# Side-chain changes in a nanobody against the EAF3 MRG domain

The target is the MRG domain of chromatin modification-related protein EAF3 from *Kluyveromyces lactis*: SHPKIHIKVPISLRSVLVDDWENVTKDRKLVQLPSERPIEHILSQFYADTSNSTSSVVEQAQLSEFLQGIKLYFNLSLGKLLLYRLERIQYAELLKAHSEKQYTEIYGIIHLLRLVTLLPEMMESSNVDDQTAKILVKQCDILLEWIAINIARKNFPVDPYINTSSQYEGVAL

The starting binder is a 123-residue nanobody (VHH): QVQLQESGGGLVQPGGSLRLSCAASGFTFSLYHMGWVRQAPGEGREWVSAITGNDVLRYYADSVKGRFTIARDNVKNTLYLLMDSLKSDDTAVYYCARPPRPGIFDPDDFDYWGQGTQVTVSS

Computed backbone of the complex, before any changes:
Amino acid sequence: SHPKIHIKVPISLRSVLVDDWENVTKDRKLVQLPSERPIEHILSQFYADTSNSTSSVVEQAQLSEFLQGIKLYFNLSLGKLLLYRLERIQYAELLKAHSEKQYTEIYGIIHLLRLVTLLPEMMESSNVDDQTAKILVKQCDILLEWIAINIARKNFPVDPYINTSSQYEGVAL
Amino acid sequence: QVQLQESGGGLVQPGGSLRLSCAASGFTFSLYHMGWVRQAPGEGREWVSAITGNDVLRYYADSVKGRFTIARDNVKNTLYLLMDSLKSDDTAVYYCARPPRPGIFDPDDFDYWGQGTQVTVSS
């Protein structure tokens, strides 16, 4: 039968992701990296904003496990699943320049959004039980809503896209 | 084994409409972004449109934006291309296409495609 896992992606975030695709694949631009607001800082702020005095110990533990999972999946999947061809040289250069850092310390909101919107497809291919899937979908929905609000309020910058040189394009493409 | 079978092509007058279909099998359809590619006689491959596995995002080449609509039915494992306001420049064999893996794709990375369906727009 067909999959039942569905997250609600705010319209503003869909626009960010379509623009991202156009900027990189059509306009030959790259997100400026290292990010001024790395994924580590974004997720820490999300935890602080969401983990308030009304949250139970169980809810706080579930949130922490969810965010640890997001970081792990991001670090493992970035090079394999989350990059366009134009970005591969930039990725290799960042690995060399920042070998002591996790990718979540280098990349920001744009690349995080690429991961979060793919998670439902990944969960559908796994043997995650229905209860766990519902918790993960709820946490994804909360995270995406929080991101949309914070982008709209300009509470963290979305890193700019910068033009690439003809030399870079010739090697990358 | 991955199989993609296109259908719905034909002869149509300029300004007309067609609906292309693609039956997919041999893989978990909903995990993959899918696309349409076309090739006119004597010309190279031209990417036309793409859709994410979960139908959250739809992408179009500038040459077809506003006239074509990509869609999918993950229950029937079927990809669609609804073509309106057809022009002679749209004459081509249209291929349903899939990238090699789930995840982020470039327009040029569609490595699997079917046998294609001919669309001919002539007055």

Numbering runs sequentially along each chain, without an antibody scheme. All structures and binding effects here are computed, and none is measured.

The site is mostly helical. The binder's CDR2 lies across target Val9, Arg14, Leu17, Val18 and Trp21, and joins CDR1 at target Glu121. CDR3 meets the target's Leu82–Tyr84 loop and its surroundings, while framework Asp62 forms a salt bridge with target Lys26.

## R58T + P107R

Here's what R58T + P107R does to the starting binder: it raises predicted affinity. In CDR2, Arg58 has no steady contact, and Thr58 only grazes target Val18. In CDR3, Arg107 rests against target Trp21 and Thr25, as the proline did. These similar contacts don't explain the gain or show which change supplies it. Both carry forward.

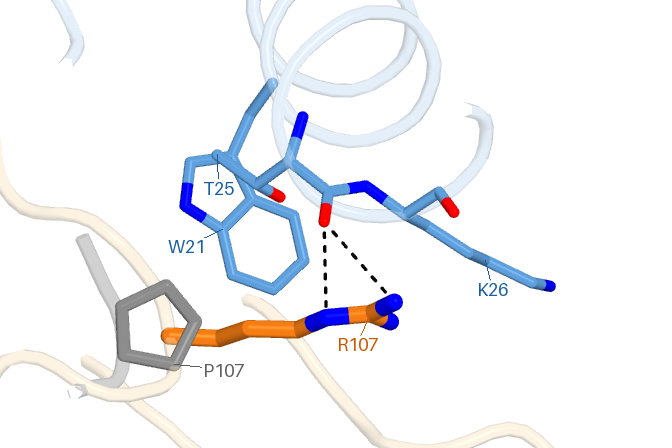
P107R beside target Trp21, Thr25 and Lys26, with the old side chain gray, the new one orange and target residues blue. In every panel, a dashed line is a polar contact in that particular model; the text goes by what most predictions agree on, which may be fewer bonds.

## Y59M + P102M

Computed for Y59M + P102M: essentially unaltered binding. Met59 keeps the tyrosine's contacts with target Val18 and Trp21. In CDR3, Pro102 only skims target Leu81, whereas Met102 reaches target Glu121 and Met122. Elsewhere, binder Asp106 gains a salt bridge to target Arg85, but binder Leu31 and Val56 lose some contact. Gains and losses may cancel, and neither change is kept.

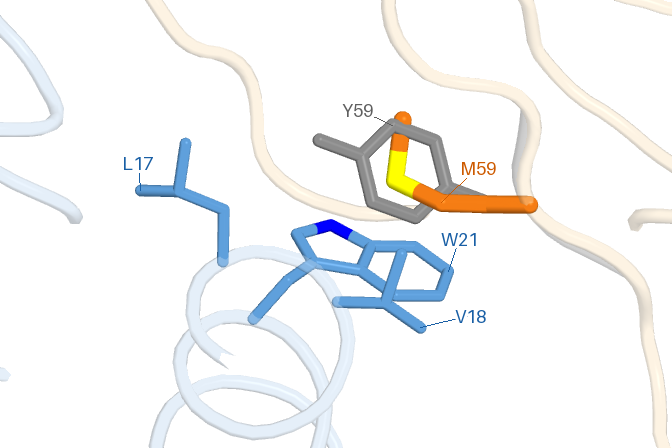
Y59M with target Leu17, Val18 and Trp21.

## T52S + I104L

In the T52S + I104L variant, predicted recognition of the target is better. CDR2 position 52 has no steady contact either way. In CDR3, Leu104 sits against target Leu82, Leu83, Tyr84 and Arg114 like the isoleucine, but lacks its backbone hydrogen bond to target Leu81. Leucine branches farther from the backbone and may fit this largely hydrophobic patch better, though neither change is tested alone. Both carry forward.

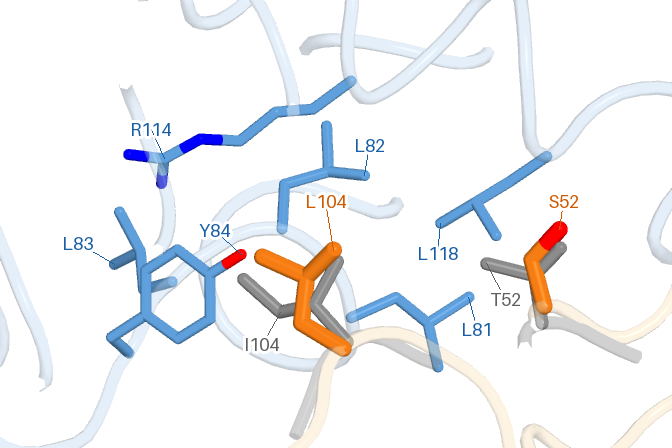
I104L and T52S, with target Leu81 through Tyr84, Arg114 and Leu118.

## L31Y + F105V

L31Y + F105V leaves predicted affinity about as is. In CDR1, Tyr31 leans on target Glu121 as the leucine did. In CDR3, Phe105 lies against target Trp21 and hydrogen-bonds to it through the backbone, while the smaller Val105 only brushes target Trp21 and Tyr84. Binder Asn54 also loses hydrogen bonds, perhaps offset by a new one from binder Arg107 to target Thr25. The pair is dropped.

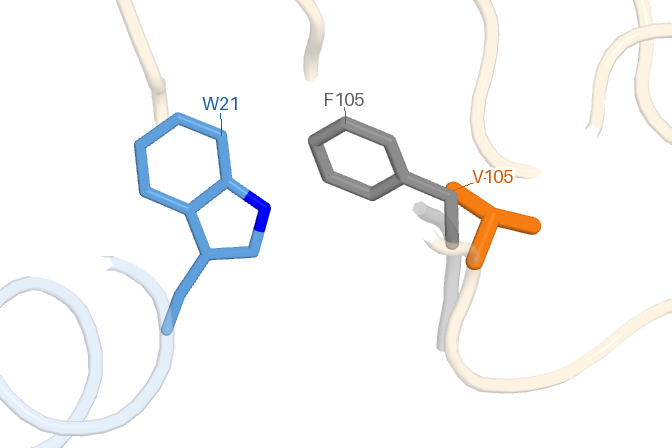
F105V with target Trp21.

## P100R

P100R yields a binder expected to grip about as firmly as the best design so far. Neither residue at this CDR3 position makes steady contact, so the added charge has no evident partner. Binder Gly53 gains a backbone hydrogen bond to target Glu121, while binder Phe105 loses its packing against target Trp21. Pro100 stays.

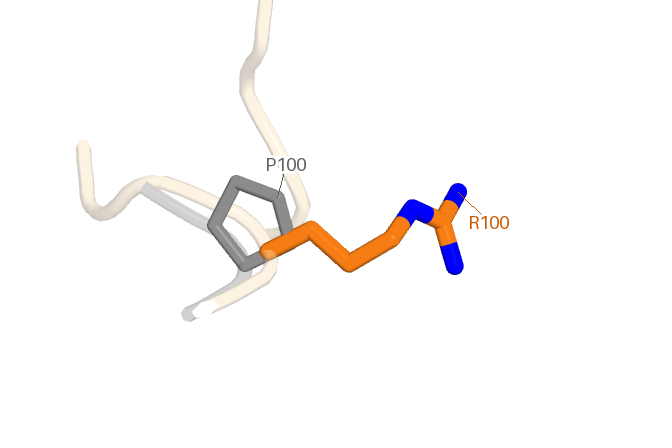
P100R, with no target residue close enough to draw.

## G103F

The binder bearing G103F is predicted to engage the target more tightly than the best design so far. Gly103, in CDR3, hardly reaches target Leu81 and Leu118. The phenylalanine ring settles against both, plus target Glu121 and Met122, probably burying nonpolar surface that glycine leaves uncovered.

New hydrogen bonds also link binder Asn54 to target Glu121, and binder Arg101 to the backbone of target Leu83. Binder Leu104 trades contact with target Arg114 for Leu81. Phe103 carries forward.

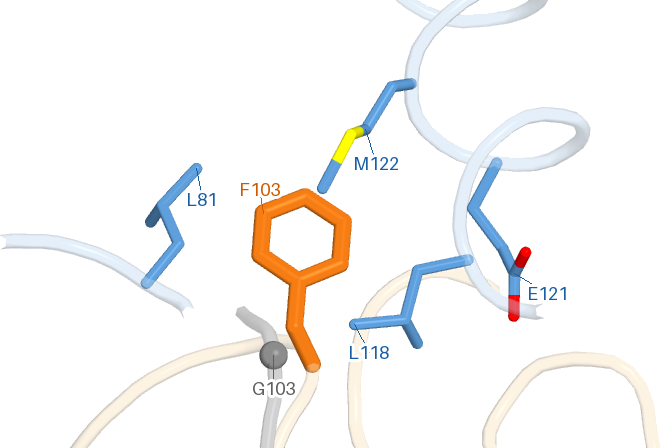
G103F with target Leu81, Leu118, Glu121 and Met122.

## H33A

H33A raises predicted affinity. Neither histidine nor alanine at this CDR1 position touches the target steadily, so the effect is presumably indirect, perhaps giving nearby loops room to settle. Binder Leu31 picks up target Ser125, binder Asp106 closes against target Arg85, and binder Leu104 shifts from target Leu81 to Leu118. Ala33 carries forward.

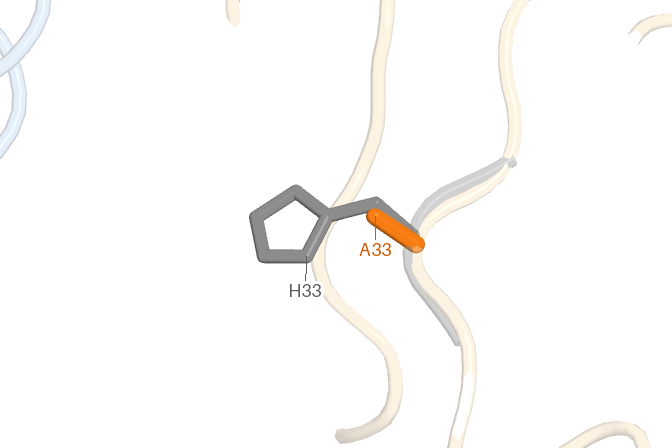
H33A, with no target residue near enough to appear.

## F105Y

Computed for F105Y: about the same binding. Tyr105 preserves the phenylalanine's contact and backbone hydrogen bond with target Trp21, and its hydroxyl finds no target partner. Binder Arg101, Leu104 and Asp106 lose some contact at no clear cost. Phe105 stays.

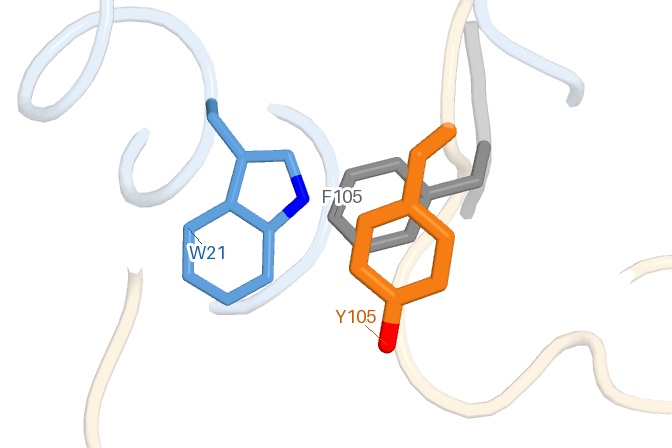
F105Y with target Trp21.

## D106Y

In the D106Y variant, predicted recognition is far poorer. Asp106, in CDR3, nestles against target Tyr84 and Arg85 and hydrogen-bonds to the latter's backbone. Tyr106 additionally reaches target Thr25 and Leu173, and bonds to the backbone of target Leu86 instead.

Across the interface, binder Leu31 loses target Glu121 and Ser125, and binder Asn54 loses its backbone hydrogen bond to that glutamate. The bulky ring may lever the binder out of position, and removing a negative charge beside target Arg85 may also hurt. Asp106 stays.

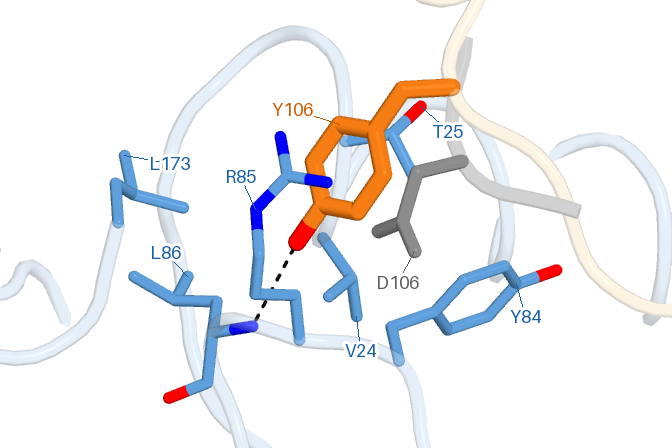
D106Y with target Val24, Thr25, Tyr84, Arg85, Leu86 and Leu173.

## V56A + T58R

V56A + T58R leaves modelled affinity roughly as is. In CDR2, alanine keeps only a trace of Val56's contact with target Val9 and Arg14, and Arg58 grazes target Val18 like the threonine. Binder Asp108 gains a salt bridge to target Arg85, while binder Phe103 loses target Leu81. Restoring Arg58 without a clear penalty hints that P107R mattered more in the first variant, though V56A clouds the comparison. Neither change is kept.

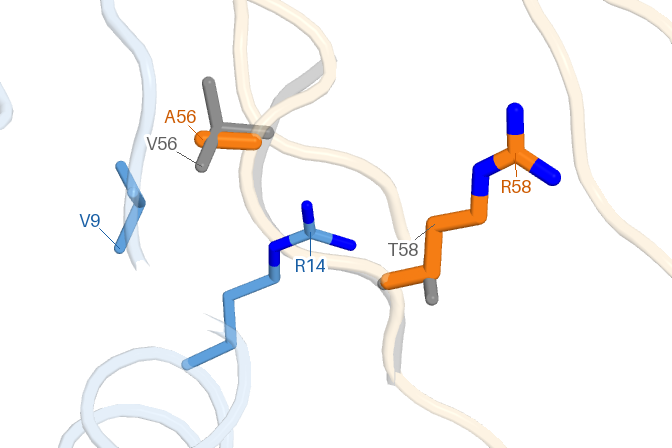
V56A and T58R, with target Val9 and Arg14.

## V56I

V56I yields a binder predicted to hold on about as firmly as the best design so far. Ile56 meets target Val9 and Arg14 just as valine does, and its extra carbon reaches nothing new. Binder Leu31 slips away from target Ser125. The change is set aside.

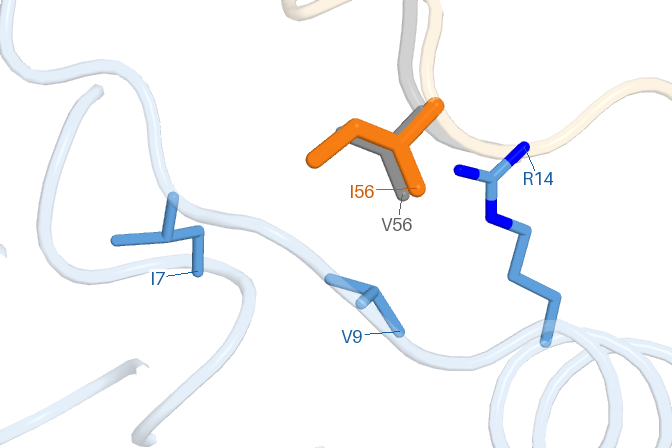
V56I with target Ile7, Val9 and Arg14.

## V56F

The binder bearing V56F is expected to engage about as tightly as the best design so far. The ring retains target Val9 and Arg14 and adds Thr117, while binder Leu31 again loses target Ser125. There seems to be room for bulk here but little reward for it, and Val56 stays.

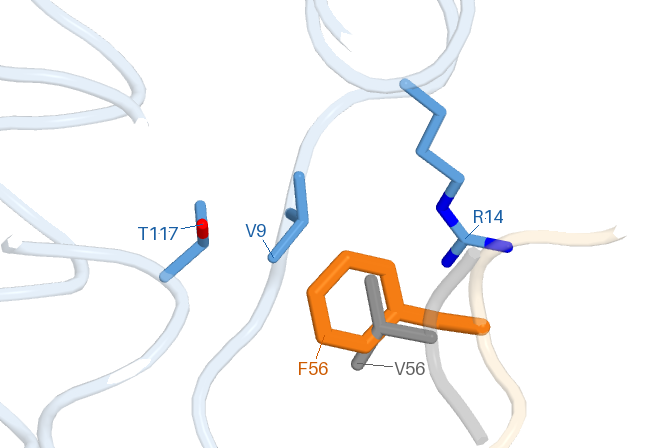
V56F with target Val9, Arg14 and Thr117.

## R107D

Here's what R107D does: it lowers predicted affinity. Arg107 lies along target Trp21, Thr25 and Lys26. The shorter aspartate forms a salt bridge with that lysine but loses the threonine. Next door, binder Asp106 swaps its hydrogen bond to the backbone of target Arg85 for a salt bridge with the same residue. Charged groups must shed water to pair, so the new bridges may not repay what is lost. Arg107 stays.

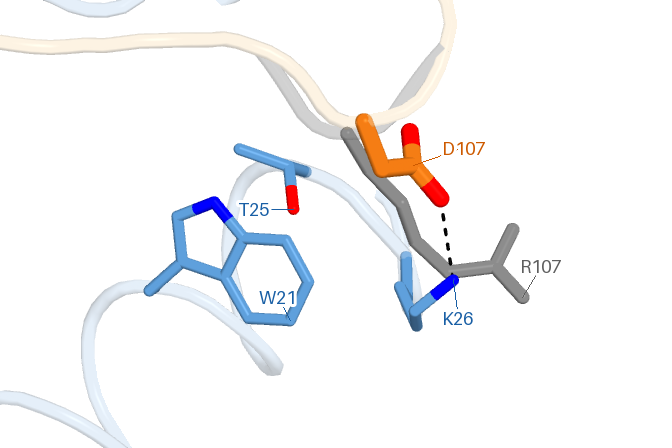
R107D with target Trp21, Thr25 and Lys26.

## V56Q

Computed for V56Q: no real shift in binding. Where valine simply touches target Val9 and Arg14, glutamine contacts target His6 and Val9 and hydrogen-bonds to target Arg14 and the backbone of Ile7 and Val9. These bonds may merely replace ones to water. Binder Leu31 loses target Ser125 here too, and the change is not kept.

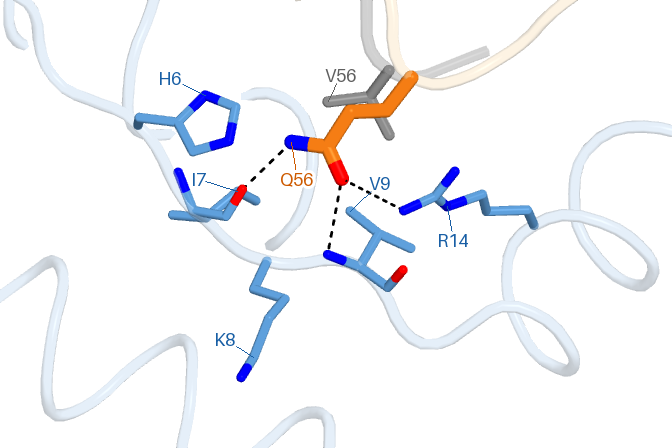
V56Q with target His6 through Val9 and Arg14.

## N54I

In the N54I variant, predicted recognition is about the same. Isoleucine at this CDR2 position gives up the asparagine's hydrogen bond to the backbone of target Thr117. It keeps the contact and backbone hydrogen bond with target Glu121, and adds target Pro120. Nonpolar contact may compensate for the lost bond, although CDR3 contacts shift as well. Asn54 stays.

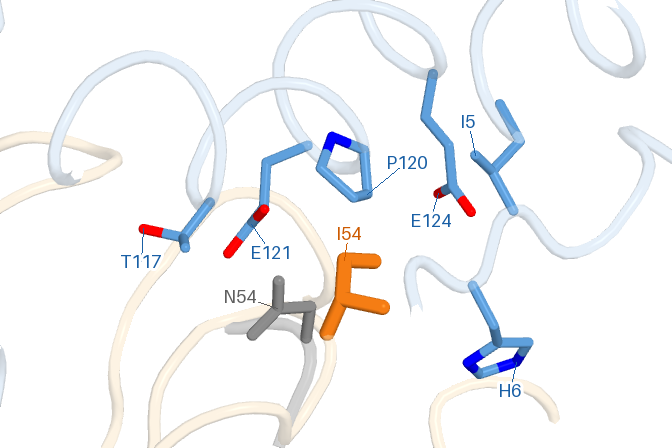
N54I with target Thr117, Pro120, Glu121 and Glu124.

## L57W

L57W greatly weakens predicted affinity. Leu57, in CDR2, fits against target Arg14 and Leu17. Tryptophan spreads over target Val9, Leu17, Val18 and Thr117 and hydrogen-bonds to the backbone of target Arg14. Meanwhile, binder Val56 loses target Val9, and binder Asn54 loses its backbone hydrogen bond to target Glu121. The large indole plausibly disturbs how CDR2 sits on the helix. Leu57 stays.

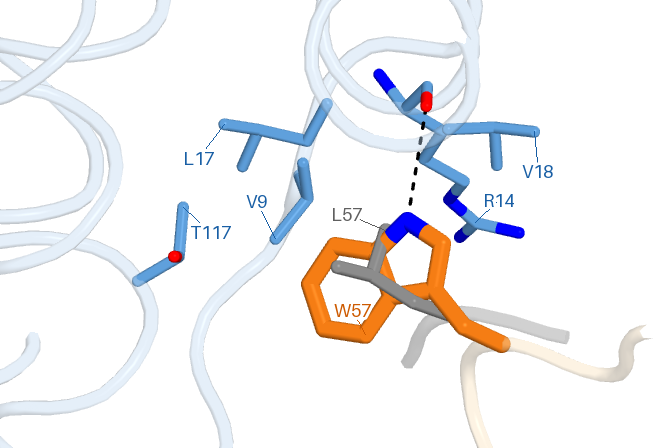
L57W with target Val9, Arg14, Leu17, Val18 and Thr117.

## L31G + F105Y

L31G + F105Y yields a binder predicted to grip less firmly than the best design so far. Leu31 covers target Glu121 and Ser125, whereas Gly31 scarcely reaches the glutamate. Tyr105 keeps the interactions with target Trp21, but binder Phe103 loses target Met122. Since F105Y alone makes little difference, L31G is the likely cause, through lost contact or a floppier CDR1. Both changes are dropped.

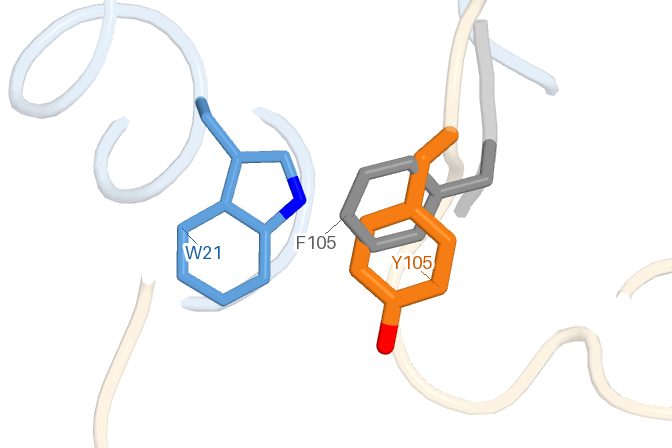
F105Y beside target Trp21.

## The final design

The best design overall combines H33A + T52S + R58T + G103F + I104L + P107R, and its predicted binding is far better than the starting nanobody's.

Its sequence is: QVQLQESGGGLVQPGGSLRLSCAASGFTFSLYAMGWVRQAPGEGREWVSAISGNDVLTYYADSVKGRFTIARDNVKNTLYLLMDSLKSDDTAVYYCARPPRPFLFDRDDFDYWGQGTQVTVSS

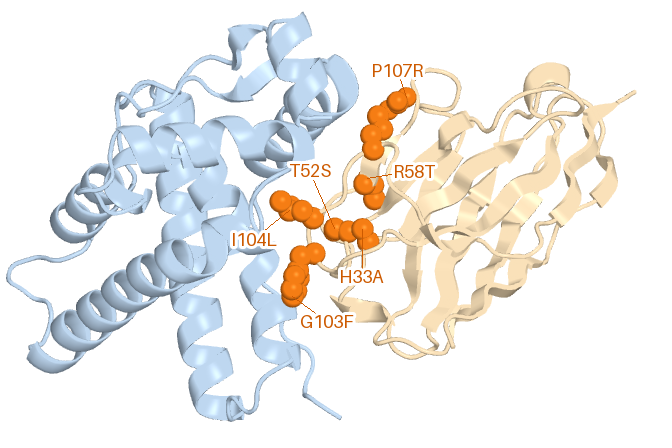
The whole final complex, with the target pale blue, the binder pale orange and side chains that differ from the start as orange spheres.

## What this target wants from a binder

The predictions favor hydrophobic CDR3 side chains over target Leu81–Tyr84, Leu118 and Met122. Binder Phe103 has the clearest support, with Leu104 alongside it. Nearby, they prefer compact Asp106 to tyrosine against target Tyr84 and Arg85, and long Arg107 to aspartate along target Trp21, Thr25 and Lys26. Binder Trp47, Tyr59 and Phe105 also surround target Trp21, though the last two tolerate the replacements tried.

In the other loops, the predictions favor a medium-sized hydrophobic residue at binder position 57, a substantial side chain at 31 to meet target Glu121, and alanine over histidine at the noncontacting position 33. Binder position 54 accepts asparagine or isoleucine, and 56 accepts small, large or polar residues without clear gain.

The changes to avoid, on these predictions, are large aromatics at binder positions 57 and 106, aspartate at 107 and probably glycine at 31. Those aromatics and that aspartate all make new interactions while other binder residues lose theirs, so judge a change by the whole modelled interface.